# Sequence Changes in an 80-Residue Minibinder Against Selenophosphate Synthetase

The target was selenophosphate synthetase from Flavobacteriaceae, possibly a single domain of it. Enzymes of this name make selenophosphate, the cell's selenium donor. The binder was an 80-residue minibinder. Structures and outcomes alike are a prediction model's view of the interface, not laboratory results.

Target sequence: MKIFTFILLSVVLWSCQSQKDKKEENQSSPETGETSMEESSLLEEIANANGYSNWSNVETFKYTFNVDAGENHSERSWEWNPKTDQVSMTTKDTTATYKRSEITEELKSIDQAFINDKYWLVFPFQLVWDENFDFKTQENVEAPISKEKLTEVTVMYSEAAGYTPGDTYKIYLDDAMRIQEWSYIPNGSKKPVLVTTWEDYEDFKGLQLAKNHKTKDGNFRLYFTNISVN

Starting design: DDDDEDVDLVIMFDLSRRRADIFKKHRNDDGKLKFELLEEYEFDDDDEFDFDEMKKIMKKYYKKYRKKYKIKKLEVRFLF

The two are predicted to dock like this:
């Protein structure tokens, strides 16, 4: 099951959004605000700044998702064929290969990990792929780690979003529209549970990918190795 | 491998659900690897992820289960 499969749940798009003074979910007229065509163009700009125009050429995307938490290390390796929808996971314990259209009950936790791990690598592209969210933008916001004044985009997933129901991400963009930091606020939380950098960007066949995510104190590091785009 | 029939303790920190799931990792009679949920621990919903609390959770549950299941290793994993 792909993330955009919950497009079938688009009826929930009339649910309340954070911009209540501009929102009218009555069937009588379209509502404006963060869902305008101008705002949708912003999402495309963010994706294109990270090389989204090259995504259609990707046949095989490989990467290893690493987490260092204090002295603890864990990793999962992925091979993803976006055109065939085939995914392979390798850990020290498990190797699994599946098509996301054929997920069994036993594969759901593996597929959840696939979605979670790729959000840390290709979130700018998720802004074009995902449909069950609203967003708002605020310029000159103090970023949570660097304290630099950056453009904040708050991405608010609806309750119908597949693996991210009710989750909020606050991304902090530089002038080139690249994410420099982000905050993750899961459904029901008043505060971020995780705030990290997006750093060590590298070009992979035209994709601009951040390889490193660090917390302010350096005790948590989420990073990608063995990145290959073909 | 030494004592590969032994049991490992795995703590999955699930930040999206603000909880830690404590699993027993073992092989069943047909040799397949299985994860059995032993306990769930809920984080306070007002806190950013706290590595000191993570270490306390690791110590607590390793101590609780190490003799009962002859735990060989404690592993930590993450889900967001």
């Amino acid at each position: 099951m792909k993330i955009f499969t919950f497009i079938l749940l688009s009826v929930v798009l009339w649910s309340c959004q954070s911009q209540k003074d501009k929102k009218e979910e009555n069937q009588s007229s379209p509502e404006t605000g963060e869902t305008s065509m101008e705002e949708s163009s912003l999402l495309e700009e963010i994706a294109n700044a990270n090389g989204y125009s090259n995504w259609s050429n990707v046949e095989t995307f490989k990467y290893t998702f690493n987490v260092d938490a204090g002295e603890n290390h864990s990793e999962r390796s992925w091979e993803w064929n976006p055109k065939t929808d085939q995914v392979s996971m390798t850990t020290k314990d498990t190797t699994a290969t599946y098509k996301r259209s054929e997920i069994t009950e036993e594969l759901k936790s593996i597929d959840q990990a696939f979605i979670n791990d790729k959000y840390w690598l290709v979130f700018p592209f998720q802004l074009v792929w995902d449909e069950n969210f609203d967003f708002k933008t605020q310029e000159n916001v103090e970023a949570p780690i660097s304290k630099e004044k950056l453009t904040e985009v708050t991405v608010m997933y609806s309750e119908a979003a597949g693996y991210t129901p009710g989750d909020t991400y606050k991304i902090y963009l530089d002038d080139a529209m690249r994410i420099q930091e982000w905050s993750y606020i899961p459904n029901g939380s008043k505060k971020p549970v995780l705030v990290t950098t997006w750093e060590d960007y590298e070009d992979f066949k035209g994709l601009q990918l951040a390889k490193n995510h660090k917390t302010k104190d350096g005790n948590f590091r989420l990073y990608f190795t063995n990145i290959s785009v073909n | 491998d030494d004592d590969d029939e032994d049991v490992d303790l795995v703590i999955m920190f699930d930040l999206s659900r603000r909880r830690a799931d404590i699993f027993k990792k073992h092989r069943n009679d047909d040799g397949k690897l299985k994860f059995e949920l032993l306990e769930e621990y809920e984080f306070d919903d007002d806190d950013e992820f706290d590595f000191d609390e993570m270490k306390k959770i690791m110590k607590k549950y390793y101590k609780k289960y190490r003799k009962k299941y002859k735990i060989k290793k404690l592993e930590v994993r993450f889900l967001f």

The site combined a greasy patch with a polar, charged rim. Phe65, Val67, Ala69, Leu194 and Phe220 lay on target strands, with Trp120 on a nearby helix. Around them were strand residues Asn72, Ser74 and Arg76, the loop pair Lys92 and Asp93, and a loop running from Pro186 to Pro192 that included Lys190 and Lys191.

## 1. Lys55Met

The first round replaced helix residue Lys55, which had no steady target contact. Computed binding went down, and the starting design remained the best design so far. Met55 packed against the target's Gly70, but the binder shifted and Phe49 lost its contacts with Val193 and Phe220. The new hydrophobic contact probably did not repay those losses.

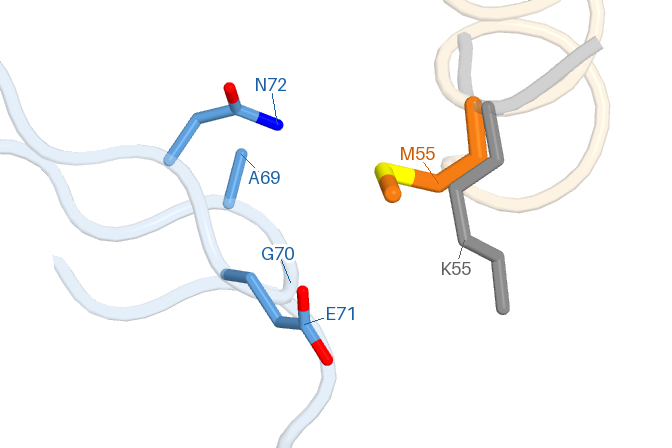
Close-up of Lys55Met, with the old side chain gray, the new one orange, target residues Ala69, Gly70, Glu71 and Asn72 blue, and the old binder laid onto the new pose. In every panel, a dashed line is a polar contact in that particular model; a bond that most other predictions lack is treated as absent in the text.

## 2. Ser16Tyr/Phe78Tyr

Loop residue Ser16 only grazed the target's Tyr184 and Pro186. Phe78, on the last strand, packed against Val67, Ala69 and Phe220, and its backbone hydrogen-bonded to Arg76. With both mutations, predicted binding was much weaker, so the best design so far stood. The model could not place either tyrosine reliably, and the contacts do not show which one was responsible.

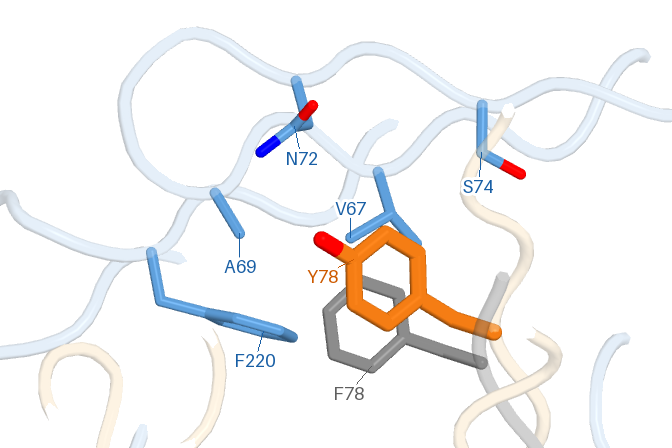
Close-up of Phe78Tyr, with target residues Val67, Ala69, Asn72, Ser74 and Phe220.

## 3. Arg77Tyr/Leu79Trp/Phe80Ile

Three neighbors at the binder's end changed together. Arg77 had formed a salt bridge with the target's Asp93, Leu79 had packed on Gln112, Ala113 and Asn116, and Phe80 had filled the greasy patch around Phe65, Trp120, Leu194, Phe220 and Leu222. The triple mutant was far inferior by the score and was dropped. Tyr77 reached Ser74 and Lys92, Trp79 moved to Ser109, and Ile80 kept its backbone hydrogen bond to Asn116 but packed only on Trp120. Lost hydrophobic contact is a likely cause, though the three effects cannot be separated.

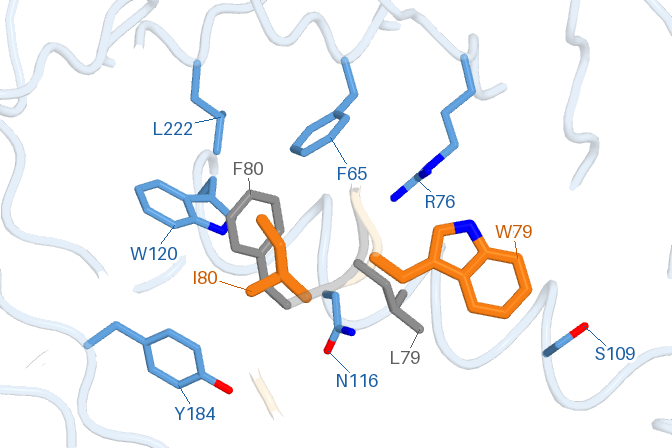
Close-up of Phe80Ile and Leu79Trp, with target residues Phe65, Arg76, Ser109, Asn116, Trp120, Tyr184 and Leu222.

## 4. Arg77Ile/Phe78Ile/Phe80Asn

The same strand end was altered again, from the same parent. These mutations put at stake Arg77's salt bridge with Asp93, Phe78's packing on Val67, Ala69 and Phe220, and Phe80's broad hydrophobic contacts. Computed binding went down sharply, leaving the parent in place. None of the new residues had a dependable placement. Polar asparagine suits a greasy patch poorly, which may have contributed.

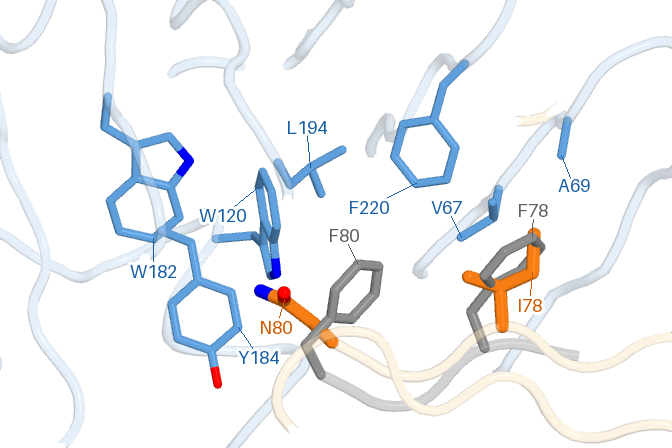
Close-up of Phe80Asn and Phe78Ile, with the variant laid onto the earlier design's pose and target residues Val67, Ala69, Trp120, Trp182, Tyr184, Leu194 and Phe220.

## 5. Phe51Val/Phe78Tyr

Phe51, on the helix, packed on the target's Ala69, Asn219 and Phe220. Phe78 had the contacts described above. Predicted binding was stronger with this pair, which became the best design so far. Val51 still touched Ala69 and Asn219, while Tyr78 packed on Val67 and Ser74 and kept its backbone hydrogen bond to Arg76. Tyrosine's ring and hydroxyl plausibly suit a surface that is part greasy, part polar, but the gain belongs to the pair.

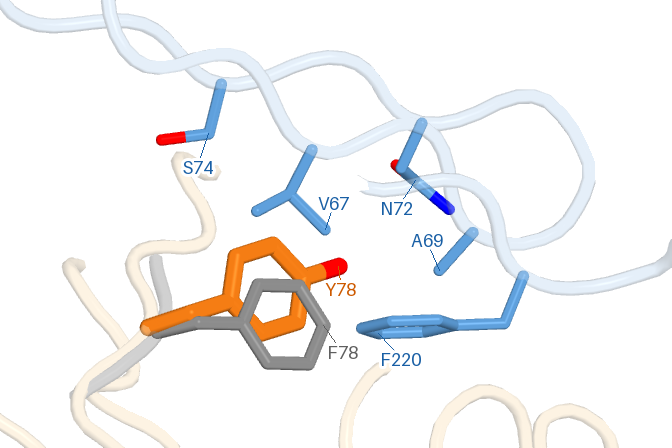
Close-up of Phe78Tyr, with target residues Val67, Ala69, Asn72, Ser74 and Phe220.

## 6. Arg77Asp

This single mutation reversed a charge, replacing the arginine that paired with the target's Asp93. The variant was superior by the score and was carried forward. Asp77 hydrogen-bonded to Ser74 and formed a salt bridge with Arg76, and Tyr78 regained packing on Ala69. The likely reason is that the negative side chain found a positive partner in Arg76, with a polar neighbor beside it.

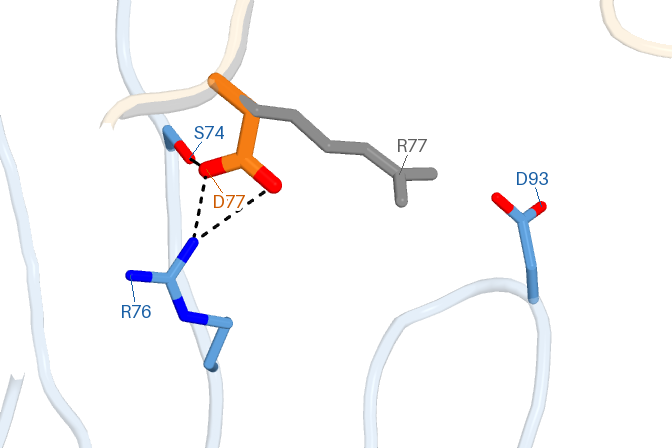
Close-up of Arg77Asp, with target residues Ser74, Arg76 and Asp93.

## 7. Phe23Glu

Strand residue Phe23 packed on the target's Phe6, away from the main patch. Replacing it left computed binding about level, and the best design so far was retained. Glu23 made no steady contact, and the pose shifted somewhat. The contact with Phe6 therefore seems to have counted for little.

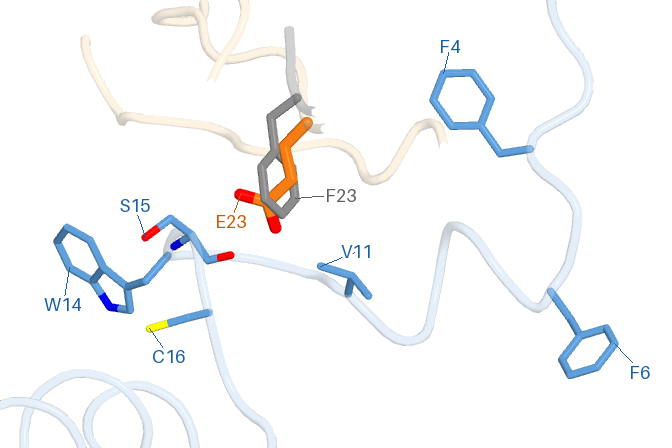
Close-up of Phe23Glu, with target residues Phe4, Phe6, Val11, Trp14, Ser15 and Cys16.

## 8. Phe35Glu

Phe35, on the neighboring strand, made only marginal contact with the target's Phe4. Predicted binding was essentially unchanged by the mutation, which was not adopted. Glu35 touched nothing steadily, and Leu33 lost its packing on Asp93. This edge of the binder probably contributed little to the interface.

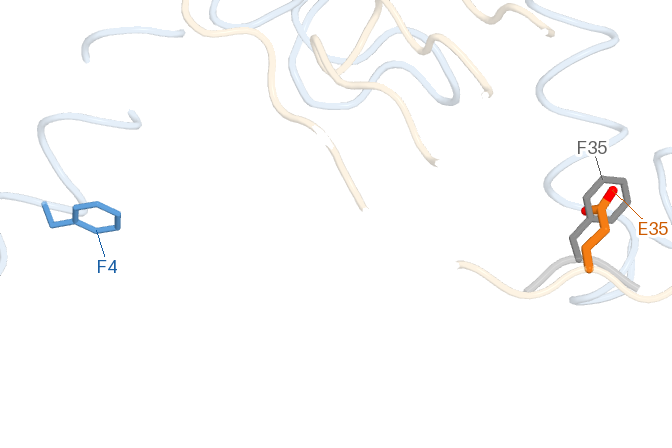
Close-up of Phe35Glu, with target residue Phe4.

## 9. Phe49Leu/Met58Phe

Phe49 paired with the target's Val193 backbone to backbone and packed on Phe220, while Met58 packed on Asn72. By the score, the double mutant was inferior, and its parent was kept. Leu49 preserved the backbone pairing and touched Leu194 and Phe220, but Phe58 made only slight contact with Asn72, and Met54 lost Ala69. Weaker packing along the helix may explain the drop.

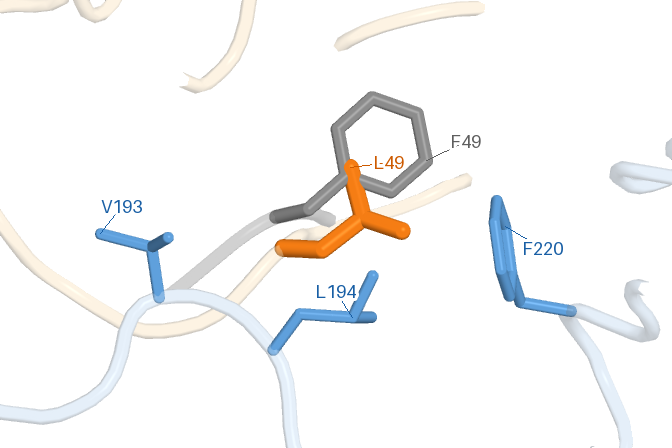
Close-up of Phe49Leu, with target residues Val193, Leu194 and Phe220.

## 10. Leu33Tyr/Tyr78Phe

Leu33 packed on the target's Asp93. Tyr78 packed on Val67, Ala69 and Ser74, with its backbone bonded to Arg76. The two mutations together made no real difference to computed binding, so the best design so far did not change. Tyr33 still packed on Asp93, and Phe78 lost only Ser74. The shared aromatic ring probably preserved most of the contact at position 78.

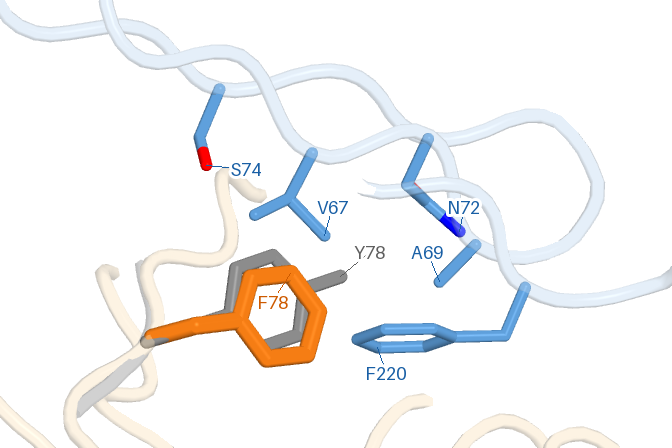
Close-up of Tyr78Phe, with target residues Val67, Ala69, Asn72, Ser74 and Phe220.

## 11. Asp46Glu/Phe80Tyr

The side chain of Asp46 hydrogen-bonded to the backbone of the target's Lys190 and packed on Lys190 and Lys191. Phe80 packed on Phe65, Val67, Asn116, Trp120, Leu194, Phe220 and Leu222. Predicted binding became much weaker, and the variant was discarded. Glu46 merely brushed Lys191, while Tyr80 lost Phe65, Val67 and Phe220. The longer acid and the added hydroxyl may each have fitted badly, but their shares are unknown.

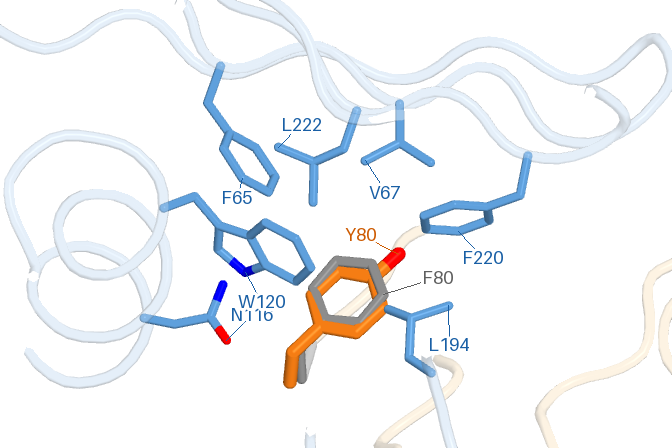
Close-up of Phe80Tyr, with target residues Phe65, Val67, Asn116, Trp120, Leu194, Phe220 and Leu222.

## 12. Arg17Lys/Lys25Pro

Arg17 had no steady contact. Lys25 formed a salt bridge with the target's Asp93, although it also sat near the like-charged Lys92. Computed binding went down, and the parent stayed in place. Pro25 touched nothing steadily, the pose shifted, and Leu33 lost Asp93. Proline cannot carry the charge that paired with Asp93, a plausible cause.

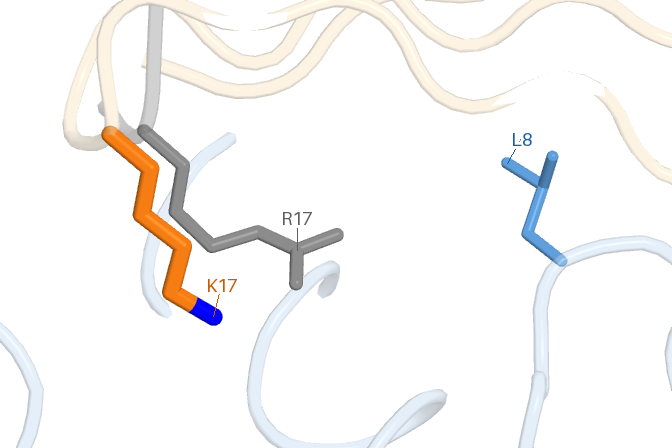
Close-up of Arg17Lys, with target residue Leu8.

## 13. Asp46Gln/Val76Asp

Asp46 again stood to lose its bond to the Lys190 backbone and its packing on the two lysines. Val76 packed on the target's Asn72. The pair was far inferior by the score and went no further. Gln46 had no steady contact, whereas Asp76 still packed on Asn72. Loss of a negative charge beside two lysines may have hurt, though Val76Asp cannot be excluded.

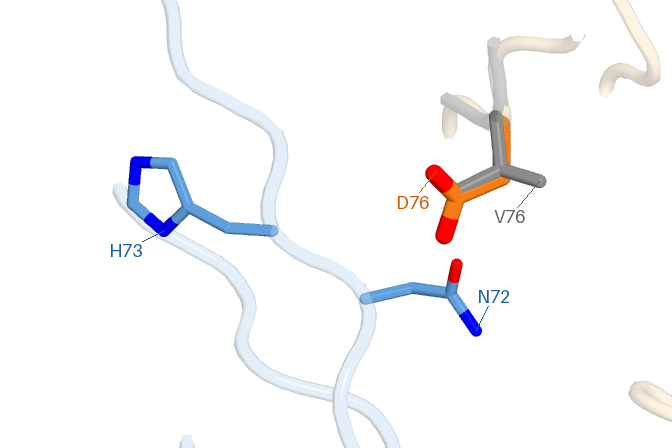
Close-up of Val76Asp, with target residues Asn72 and His73.

## 14. Met12Glu/Leu37Glu/Glu48Asp

Met12 had no steady contact, Leu37 only skimmed the target's Lys2, and Glu48 packed on Val193. Predicted binding was weaker with all three mutations, and the best design so far held its place. Asp48 made only faint contact with Lys191, while Phe49 lost both Val193 and Phe220. The shorter acid may have reached less well, but the trio hides each mutation's share.

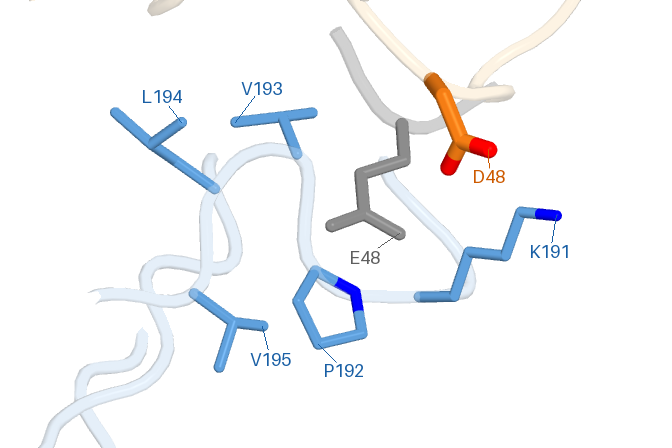
Close-up of Glu48Asp, with target residues Lys191, Pro192, Val193, Leu194 and Val195.

## 15. Arg18His/Tyr41His/Phe80Ile

Arg18's side chain hydrogen-bonded to Ser189 and the backbone of Asn187, and packed on Val193, all on the target. Tyr41 had no steady contact, and Phe80 kept its broad hydrophobic footprint. Computed binding went up, making this the best design so far. His18 retained both hydrogen bonds and gained Pro186. Ile80 packed on Trp120, Leu194 and Phe220, with backbone hydrogen bonds to Asn116 and Trp120. A smaller greasy side chain apparently still suited the patch, but the gain cannot be assigned to one mutation.

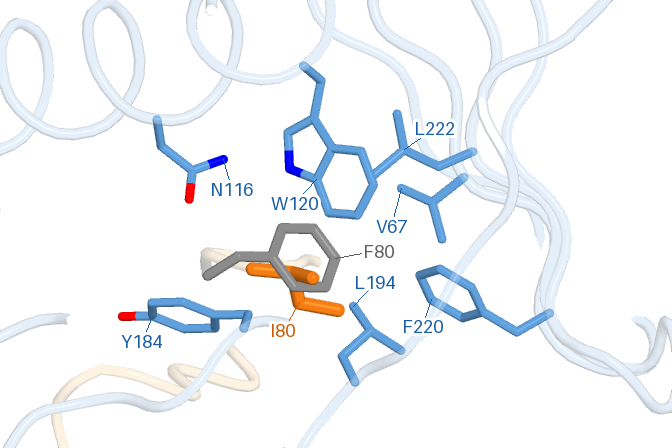
Close-up of Phe80Ile, with target residues Val67, Asn116, Trp120, Tyr184, Leu194, Phe220 and Leu222.

## 16. Leu15Ala/Phe49His/Ile80Ala

Leu15 packed on the target's Val193 and Leu194, Phe49 on Phe220, and Ile80 on Trp120, Leu194 and Phe220. With all three replaced, predicted binding was far weaker, and the parent was kept. Ala15 made only marginal contact, His49 moved to Leu194, and Ala80 retained just Trp120 among its packing partners. Less hydrophobic bulk is the likely reason, shared among the three.

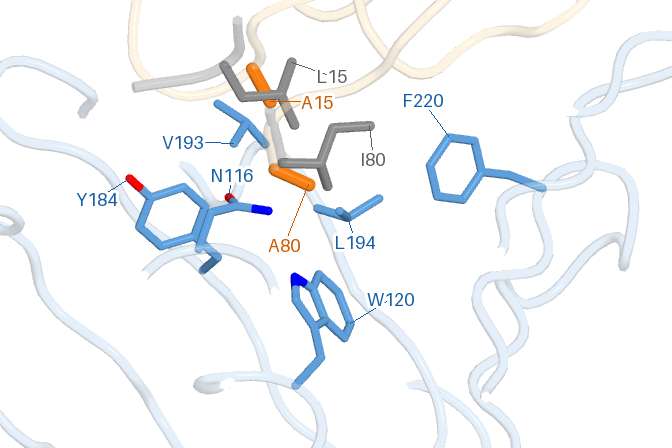
Close-up of Ile80Ala and Leu15Ala, with target residues Asn116, Trp120, Tyr184, Val193, Leu194 and Phe220.

## Final design

The best design overall was the one from round 15, combining Arg18His, Tyr41His, Phe51Val, Arg77Asp, Phe78Tyr and Phe80Ile. Its predicted binding was far stronger than that of the starting design.

Final design: DDDDEDVDLVIMFDLSRHRADIFKKHRNDDGKLKFELLEEHEFDDDDEFDVDEMKKIMKKYYKKYRKKYKIKKLEVDYLI

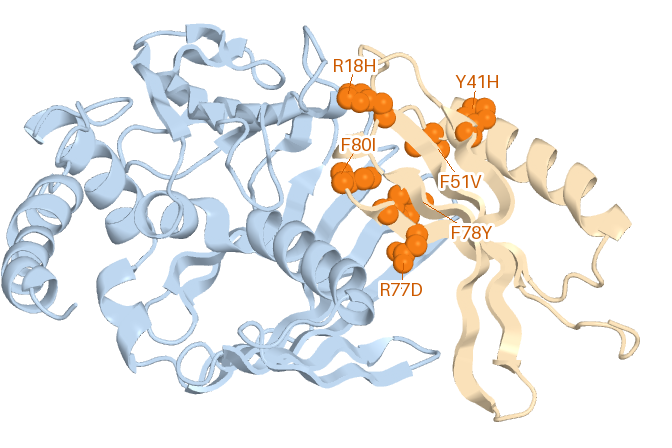
The whole final complex, with the target pale blue, the binder pale orange, and the side chains that differ from the start shown as orange spheres.

## What this target wants from a binder

The predictions favor a greasy core with matched charges around it. Position 80 should carry a hydrophobic side chain facing Trp120, Leu194 and Phe220. Phenylalanine and isoleucine both appeared in leading designs, while asparagine, tyrosine and alanine appeared only in losing combinations. Isoleucine also lost once alongside other changes, so its surroundings matter. Leu15 and Phe49 seem worth keeping as hydrophobic support, although their replacements were never tested alone.

Position 78 favors an aromatic residue: tyrosine and phenylalanine came out nearly level when Leu33 changed too. At position 77, aspartate near Ser74 and Arg76 has the clearest support, because it was tested alone. Asp46 suits the Lys190 and Lys191 loop, and Lys25 suits Asp93; replacements at both lost, always with a companion mutation. Histidine at position 18 kept the polar contacts with Asn187 and Ser189.

The predictions advise against polar or undersized residues in the greasy patch, and against removing charges that already have partners. They also caution against adding grease at position 55, where methionine alone lowered computed binding. Positions 23 and 35 tolerated glutamate, so they offer room for change but little predicted gain.